A helical minibinder for a clostridial helix-turn-helix domain protein

The surface covered by the binder was a long, mostly hydrophobic groove between helices of the target, a helix-turn-helix domain protein from Clostridia. Leucines, methionines and aromatic rings lined it, and charged side chains lay along its rim. All structures and outcomes described here were computed, and none was tested by experiment.

Target sequence: MIGERLAMLRNEKKLTMRAIGKLVGVSDAAWVKYEKNRAEPSIATLCKAAELFNVSLDYLMGRTNIRDPKLVDTANIQNVFLKEFEESTIGDTSKFFYLFETLSGAIGLIKNEKVTEAEFQLLLKMLSDLIIYFNDIHSMKEETSVLNKRVFDYHATTAADMLHDLHRLLELTFITDDSEKQP

Starting binder sequence: MSEFNVTKEEVKRLFEEVRRKEREAEESGGDPEAVIEWKVAFIEAFIYALLLLIQERRRRRRRR

Folding the sequences together gives this model.
Amino acid sequence: MIGERLAMLRNEKKLTMRAIGKLVGVSDAAWVKYEKNRAEPSIATLCKAAELFNVSLDYLMGRTNIRDPKLVDTANIQNVFLKEFEESTIGDTSKFFYLFETLSGAIGLIKNEKVTEAEFQLLLKMLSDLIIYFNDIHSMKEETSVLNKRVFDYHATTAADMLHDLHRLLELTFITDDSEKQP
Amino acid sequence: MSEFNVTKEEVKRLFEEVRRKEREAEESGGDPEAVIEWKVAFIEAFIYALLLLIQERRRRRRRR
Repeated sequence: MIGERLAMLRNEKKLTMRAIGKLVGVSDAAWVKYEKNRAEPSIATLCKAAELFNVSLDYLMGRTNIRDPKLVDTANIQNVFLKEFEESTIGDTSKFFYLFETLSGAIGLIKNEKVTEAEFQLLLKMLSDLIIYFNDIHSMKEETSVLNKRVFDYHATTAADMLHDLHRLLELTFITDDSEKQP
Repeated sequence: MSEFNVTKEEVKRLFEEVRRKEREAEESGGDPEAVIEWKVAFIEAFIYALLLLIQERRRRRRRR
């Protein structure tokens, strides 16, 4: 429900009802009603709250558990990877743990630099696709007694799509090249 | 912030390995072990390629 997420986000910011009300342009009494699901905020109020808390409207409305569509939750990525890692018999699992940690850190560095919306959304998609691609290994181990070309074709198509996204990221990063010579 | 230093040569070598394992998986008729080895190689190469792009992007932008 919207009210539970509003209350959680306000408490994380250590804001009082009066303080949040001033920031989003409503009375503290109105905000109390929103947190208790006794009234629905206007679209304008929700937009101000989303900006204040740096979350999407979809998150506030409960349509996703991802708080910021511009960010990948690194702890969530690590937890998904650890689960697949513990269920996998693939050797050298420490290498992939290190690689995922390094990648998550690198994306965090880009977040602190000017990144376009297109670049960031593509990065999020690529990370999600990478996690899904890795998770498929668990399913494959459960069906090792079945060989078919369809399984190979599925993974080949998925890899090709991921490589296409990598090429798109390269284009977005370097096509918007700024003027290099400014005295 | 210099947590990683990936070269184009490393990425190229990793993708050459990916192509080799892809051929082996295809020739096996989709043998799960061969496909898994290919997927593992692809994941490593893909992460390295992403790190290279991030590294090059940061190099081209002004630093404070």

The binder had 64 residues, so any higher residue number belongs to the target. Its second helix ran along the groove, with the first adding support. Each variant was made from the best design so far and compared with it.

The first variant was Phe42Ile/Arg61Tyr. The binder's Phe42 had nestled among the target's Tyr133, Ala159, Met162 and Leu163, while Arg61 only grazed Glu113 and Lys114. Predicted binding was far weaker, and the starting design was retained. The variant could not be placed reliably on the target. Isoleucine may fill that pocket less well than a flat ring, although the two changes were not separated.

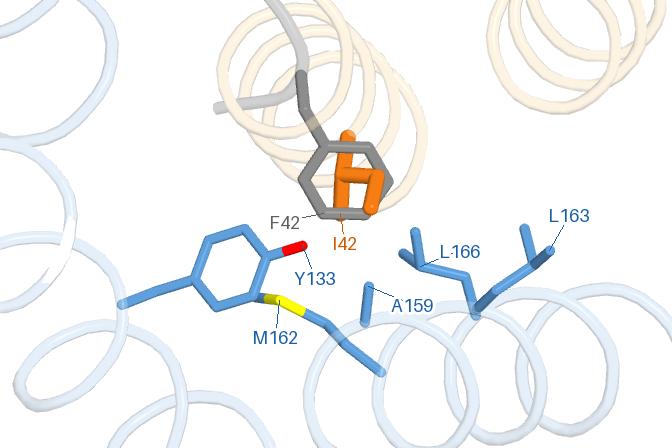
Phe42Ile beside target Tyr133, Ala159, Met162 and Leu163, with the old side chain gray, the new one orange and the target's residues blue. Each close-up shows one of several predicted models, with close polar atoms joined by dashes; the text goes by what most predictions agree on, which may be fewer bonds.

Next came Pro32Lys/Ile54Leu. The binder's Pro32 had rested on the target's Thr144 and Leu147, and Ile54 on Ala106 and Ile110. This variant ranked higher, and both changes were carried forward. Lys32 hydrogen-bonded to the backbone of Glu143, Leu54 additionally reached Leu123, and the binder's Gly29 formed a backbone hydrogen bond with Lys149. Better anchoring at either end of the helix could account for the gain.

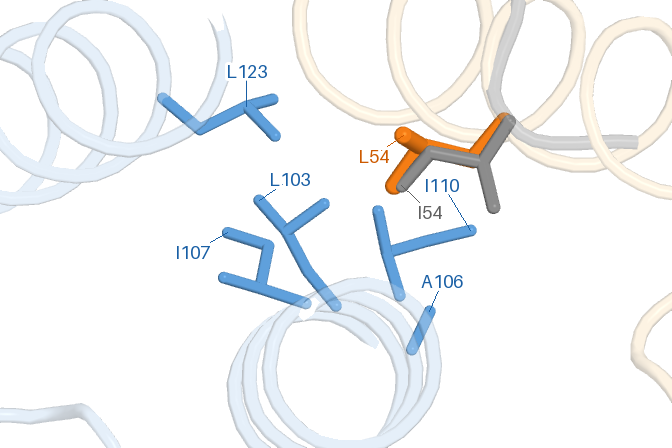
Ile54Leu near target Ala106, Ile110 and Leu123.

In Val35Thr/Arg61Ala, the binder's Val35 had touched the target's Met140, Phe152 and His155, and Arg61 had been marginal to the interface. Computed binding went down sharply, so the variant was dropped. Its position on the target was uncertain. Threonine is shaped like valine but carries a hydroxyl, which may be costly in a largely nonpolar site; an effect of Ala61 could not be excluded.

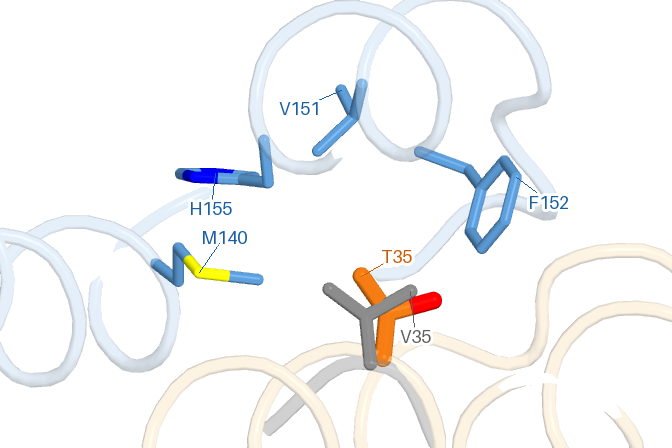
Val35Thr near target Met140, Phe152 and His155, with the variant laid onto the earlier design's pose.

Phe15Ala/Phe42Leu replaced two binder rings that shared the target's Leu163, with Phe42 also meeting Tyr133, Ala159 and Met162. The variant ranked far lower and was discarded. No dependable binding mode emerged. Both aliphatic replacements of Phe42 had now accompanied large losses, suggesting a preference for the ring, though shrinking Phe15 could also have loosened the binder's own fold.

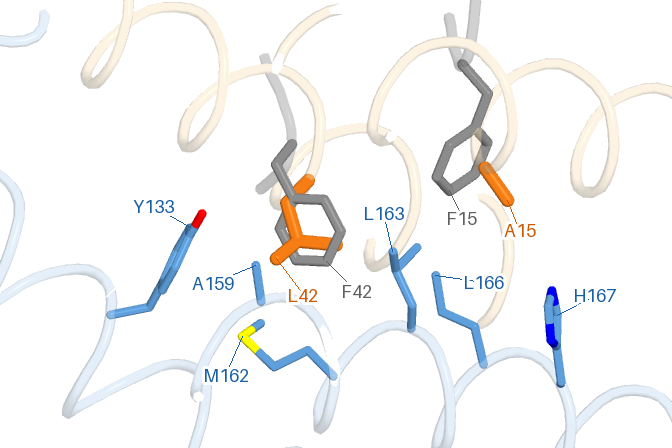
Phe42Leu and Phe15Ala near target Tyr133, Met162, Leu163 and Leu166.

Leu53Val/Arg57Trp followed. The binder's Leu53 had lain against the target's Leu166, Leu170 and Phe174. Arg57 had touched Ile110, Val115 and Thr173, with a salt bridge to Glu119 and a hydrogen bond to the Lys114 backbone. Predicted affinity was higher, making this the best design so far. Trp57 spread across Ile110, Val115, Glu119, Leu123 and Leu169 and hydrogen-bonded to Thr173, while Val53 sat against Leu169, Leu170 and Thr173. The broad indole probably suited this mostly hydrophobic pocket, and the smaller valine may have made room for it.

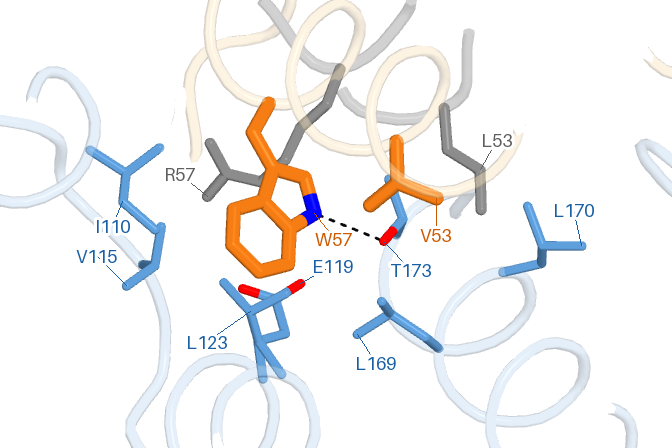
Arg57Trp and Leu53Val among target Ile110, Val115, Glu119, Leu123, Leu169 and Thr173.

Tyr48Trp/Val53Trp altered the binder's Tyr48, which leaned on the target's Leu99, and Val53, which met Leu169, Leu170 and Thr173. Predicted binding was much weaker, and neither change was kept. The modelled complex was too uncertain to interpret, but a tryptophan at 53, one helical turn from Trp57, may have crowded the groove.

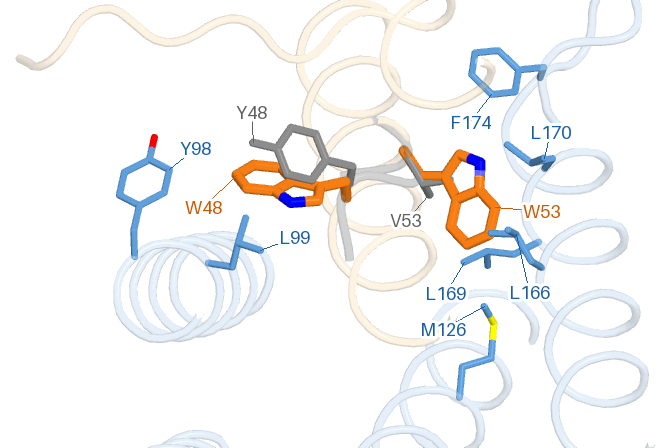
Tyr48Trp and Val53Trp near target Leu99, Leu169 and Leu170, with the variant laid onto the earlier design's pose.

In Phe46Trp/Ala49Ile, the binder's Phe46 had been seated among the target's Met126, Leu130, Met162 and Leu166, with Ala49 also against Leu166. The pair ranked far lower and was set aside. Both residues kept their partners, and Trp46 added Leu163 while Ile49 added Leu170. These contacts did not explain the loss; perhaps the extra bulk strained an already close fit.

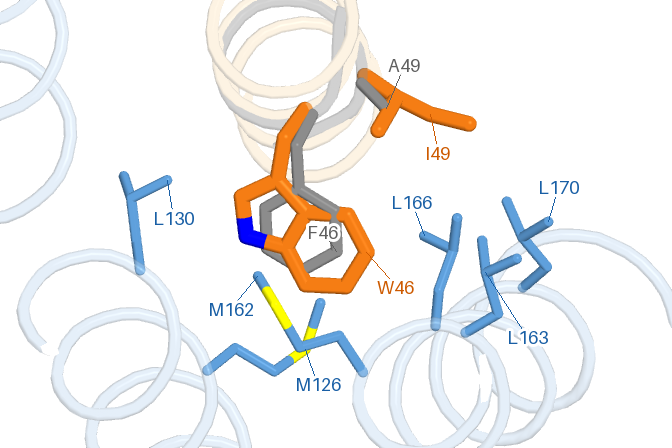
Phe46Trp and Ala49Ile near target Met126, Leu130, Met162, Leu166 and Leu170.

Lys39Glu/Leu54Asn came next. The binder's Lys39 had stretched along the target's Tyr133, Ile137, Met140 and His155, hydrogen-bonding to His155 and the Tyr133 backbone. Leu54 had touched Ala106 and Ile110. Computed binding fell steeply, and the variant was dropped. Glu39 kept the His155 bond but lost Met140 and the backbone bond, and Asn54 lost Ile110. A negative charge near the target's Asp136 and a polar amide in a hydrophobic patch were both plausible causes.

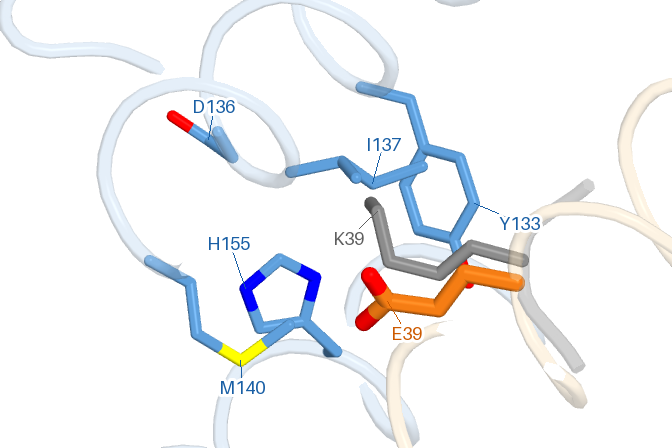
Lys39Glu beside target Tyr133, Asp136, Ile137, Met140 and His155.

Lys39Met/Ile47Thr changed the same lysine along with the binder's Ile47, which had contacted the target's Leu99, Phe100, Leu103 and Leu130. Predicted affinity was about the same, and the best design so far stayed in place. Met39 made no hydrogen bonds but kept the lysine's packing and added Asp136, while Thr47 touched only Leu99. A long, non-acidic chain may matter more at 39 than hydrogen bonding, unless a gain at one position masked a loss at the other.

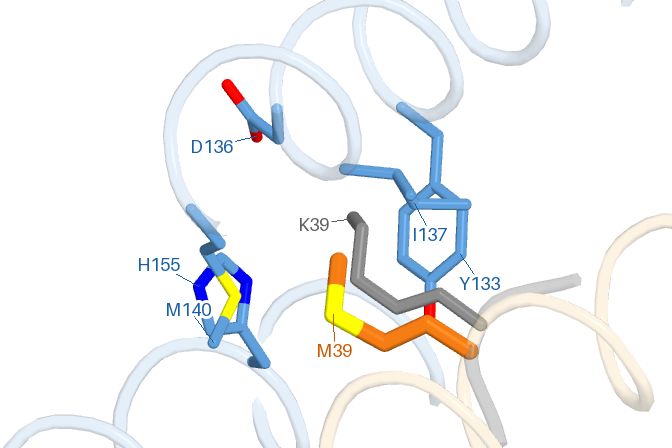
Lys39Met beside target Tyr133, Asp136, Ile137, Met140 and His155.

In Trp38Ser/Ile47Leu, the binder's Trp38 had covered the target's Phe152, His155 and Ala156, and Ile47 had the same partners as before. The variant ranked far lower and was not kept. Ser38 made no lasting contact, Leu47 reached only Leu99, and the binder's Glu22 and Ala25 came away from Phe152. Since Thr47 had lost the same contacts without an overall penalty, removing the ring at 38 was the likelier cause, though this was not isolated.

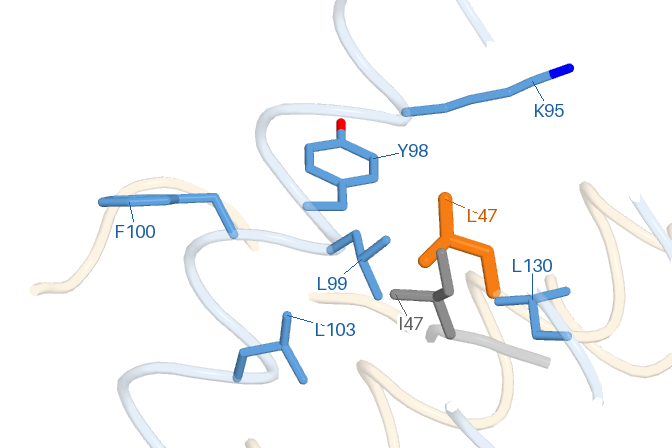
Ile47Leu near target Leu99, Phe100, Leu103 and Leu130.

Glu26Lys/Arg58Leu involved the binder's Glu26, which lay on the target's Phe152, and Arg58, which lay on Glu113. Predicted binding weakened greatly, and both changes were discarded. No trustworthy placement was found, leaving the cause unclear. Lys26 may have been repelled by the nearby target Lys149, or leucine may have suited the charged rim poorly.

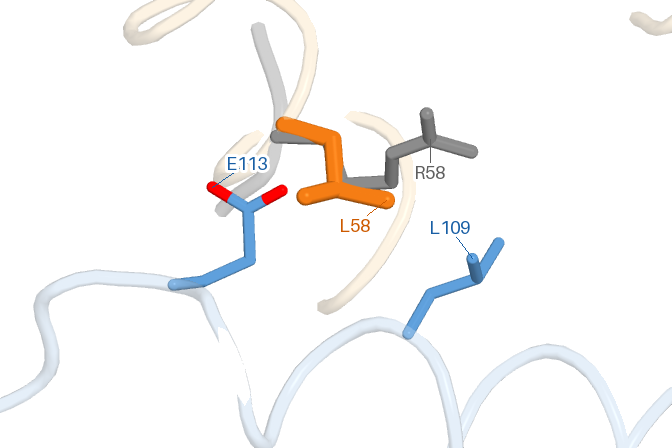
Arg58Leu near target Leu109 and Glu113, with the variant laid onto the earlier design's pose.

Leu50Phe/Arg58Gln paired another change at that arginine with one at the binder's Leu50, which had touched the target's Leu103. Predicted affinity was lower, so the variant was passed over. Phe50 extended to Leu123, Met126 and Leu169, but the binder's Phe15 lost Leu166, and Gln58 only skimmed the rim. The larger ring may have wedged the helix slightly out of place, although the weakened Glu113 contact could also have contributed.

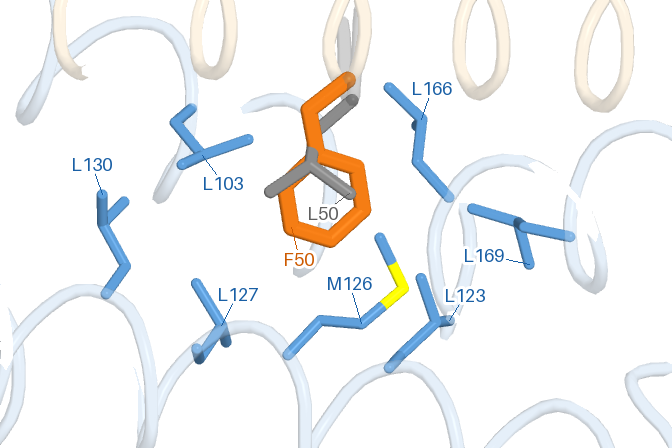
Leu50Phe among target Leu103, Leu123, Met126 and Leu169.

In Leu52Tyr/Val53Asn, the binder's Leu52 had no persistent target partner, whereas Val53 met Leu169, Leu170 and Thr173. Computed binding went down a long way, and the variant was dropped. Its docking was unreliable. Burying an amide against leucines is a plausible penalty, but Tyr52 might also have disturbed the binder itself.

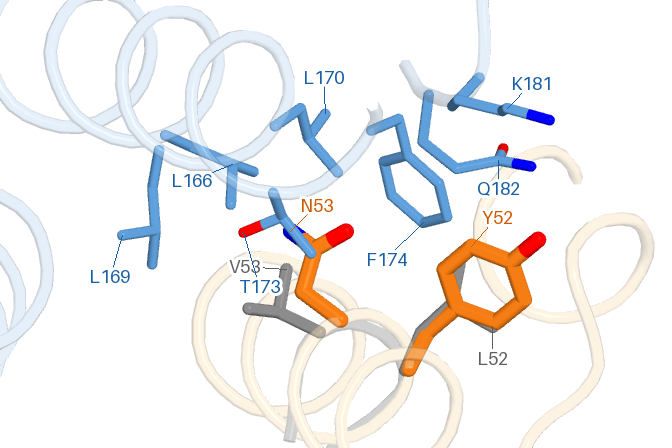
Val53Asn and Leu52Tyr near target Leu169, Leu170 and Thr173, with the variant laid onto the earlier design's pose.

Trp38Phe/Arg64Gln changed the binder's tryptophan over the target's Phe152, His155 and Ala156, and its terminal arginine, which touched Lys114. Predicted binding was stronger, and this became the best design so far. Phe38 touched only Ala156 and Gln64 left the target, but the binder's Val35 gained Phe152 and Ile36 gained Lys141. A smaller ring may have let the helix settle while keeping bulk that serine lacked. Removing a positive charge beside Lys114 may also have helped.

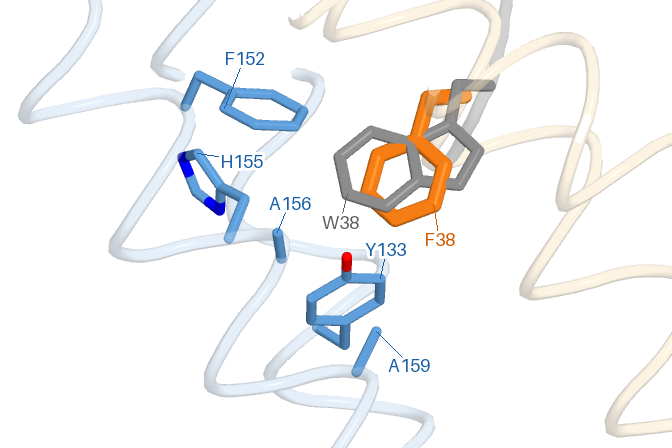
Trp38Phe near target Phe152, His155 and Ala156.

Ile43Leu was a single change to a binder residue lodged against the target's Leu130, Tyr133 and Phe134. It ranked lower, and isoleucine was retained. Leu43 kept those partners and added Phe96 and Ile137, while the hydrogen bonding between the binder's Lys39 and Tyr133 rearranged. The pocket seemed to prefer isoleucine's branching, even though leucine touched more of it.

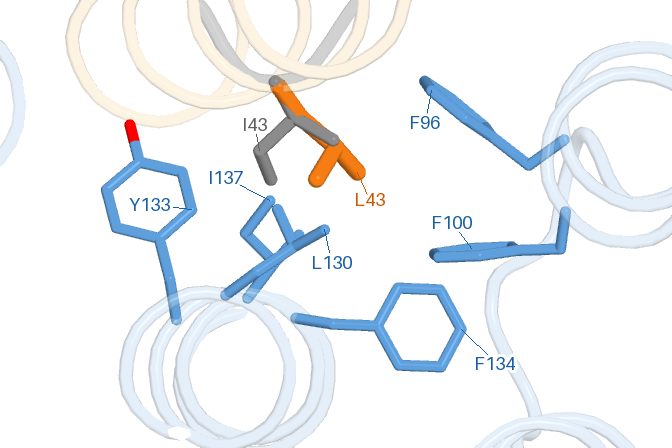
Ile43Leu among target Phe96, Leu130, Tyr133, Phe134 and Ile137.

Val40Glu was also made alone, where the binder's valine had rested on the target's Phe96. Computed binding went up, and the change was carried forward. Glu40 still lay on Phe96, and the binder's Arg61 lost a hydrogen bond to the Leu109 backbone, so the contacts offered no explanation. Glutamate favors helices more than valine does and might benefit from the nearby target Lys141, though no salt bridge appeared.

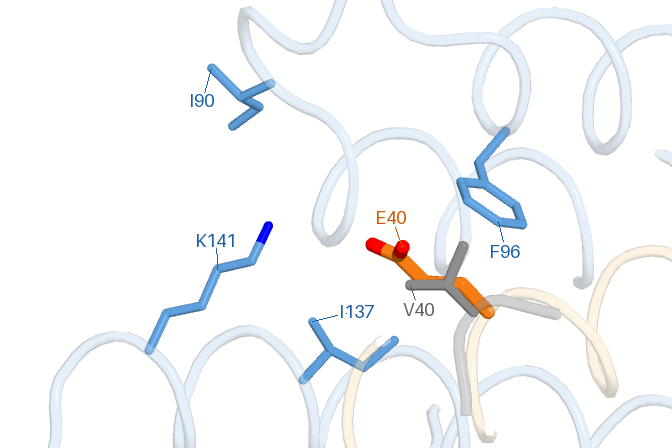
Val40Glu near target Ile90, Phe96, Ile137 and Lys141.

In Arg58Ser/Arg61Glu, the binder's Arg58 had only brushed the target's Leu109 and Lys114, and Arg61 had lain against Lys114. Predicted affinity was essentially unchanged, and the variant was not adopted. The backbone of Ser58 hydrogen-bonded to Lys114, which Glu61 scarcely reached. Neither arginine appeared essential in this design.

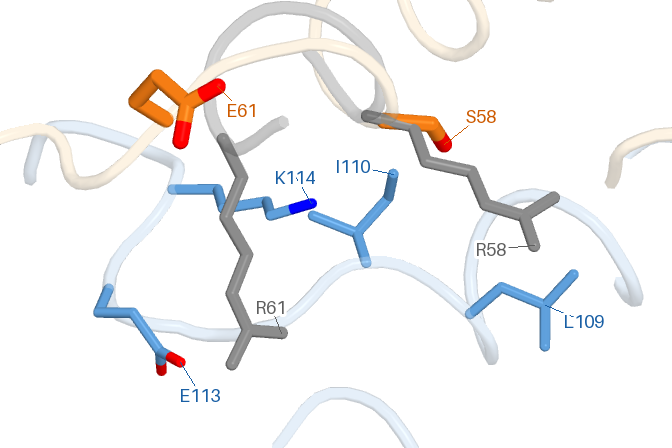
Arg61Glu and Arg58Ser near target Leu109, Ile110, Glu113 and Lys114.

The best design overall carried Pro32Lys/Trp38Phe/Val40Glu/Leu53Val/Ile54Leu/Arg57Trp/Arg64Gln. It ranked far higher than the starting design, and its interface was predicted with confidence.

Final binder sequence: MSEFNVTKEEVKRLFEEVRRKEREAEESGGDKEAVIEFKEAFIEAFIYALLLVLQEWRRRRRRQ

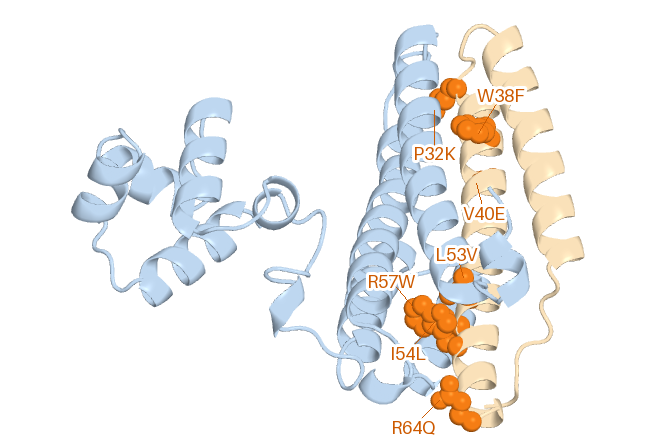
The whole final complex, with the target pale blue, the binder pale orange and the side chains that differ from the start as orange spheres.

Taken together, the predictions favored a helix with a closely fitted hydrophobic face. At its centre they favored binder Phe42 against the target's Tyr133, Met162 and Leu163, Ile43 against Leu130 and Phe134, Phe46 against Met126 and Leu166, and Leu50 against Leu103, with Phe15 supporting from the first helix. Toward the C-terminus, they favored tryptophan at 57 in the pocket of Ile110, Leu123 and Leu169, with modest aliphatic residues at 53 and 54. At the other end, they favored lysine at 32 reaching the target's backbone, valine at 35, a moderately sized ring at 38 and a long lysine or methionine at 39. Glutamate suited position 40, and polar replacements were tolerated at 58, 61 and 64.

The predictions argued against extra bulk at 46, 49, 50 and 53, polar side chains at 35, 53 and 54, an acid at 39, and removal of the rings at 15, 38 and 42. Those warnings came from paired changes and remain tentative. Across the variants, they favored side chains that matched the groove's shape over those that simply touched more of it.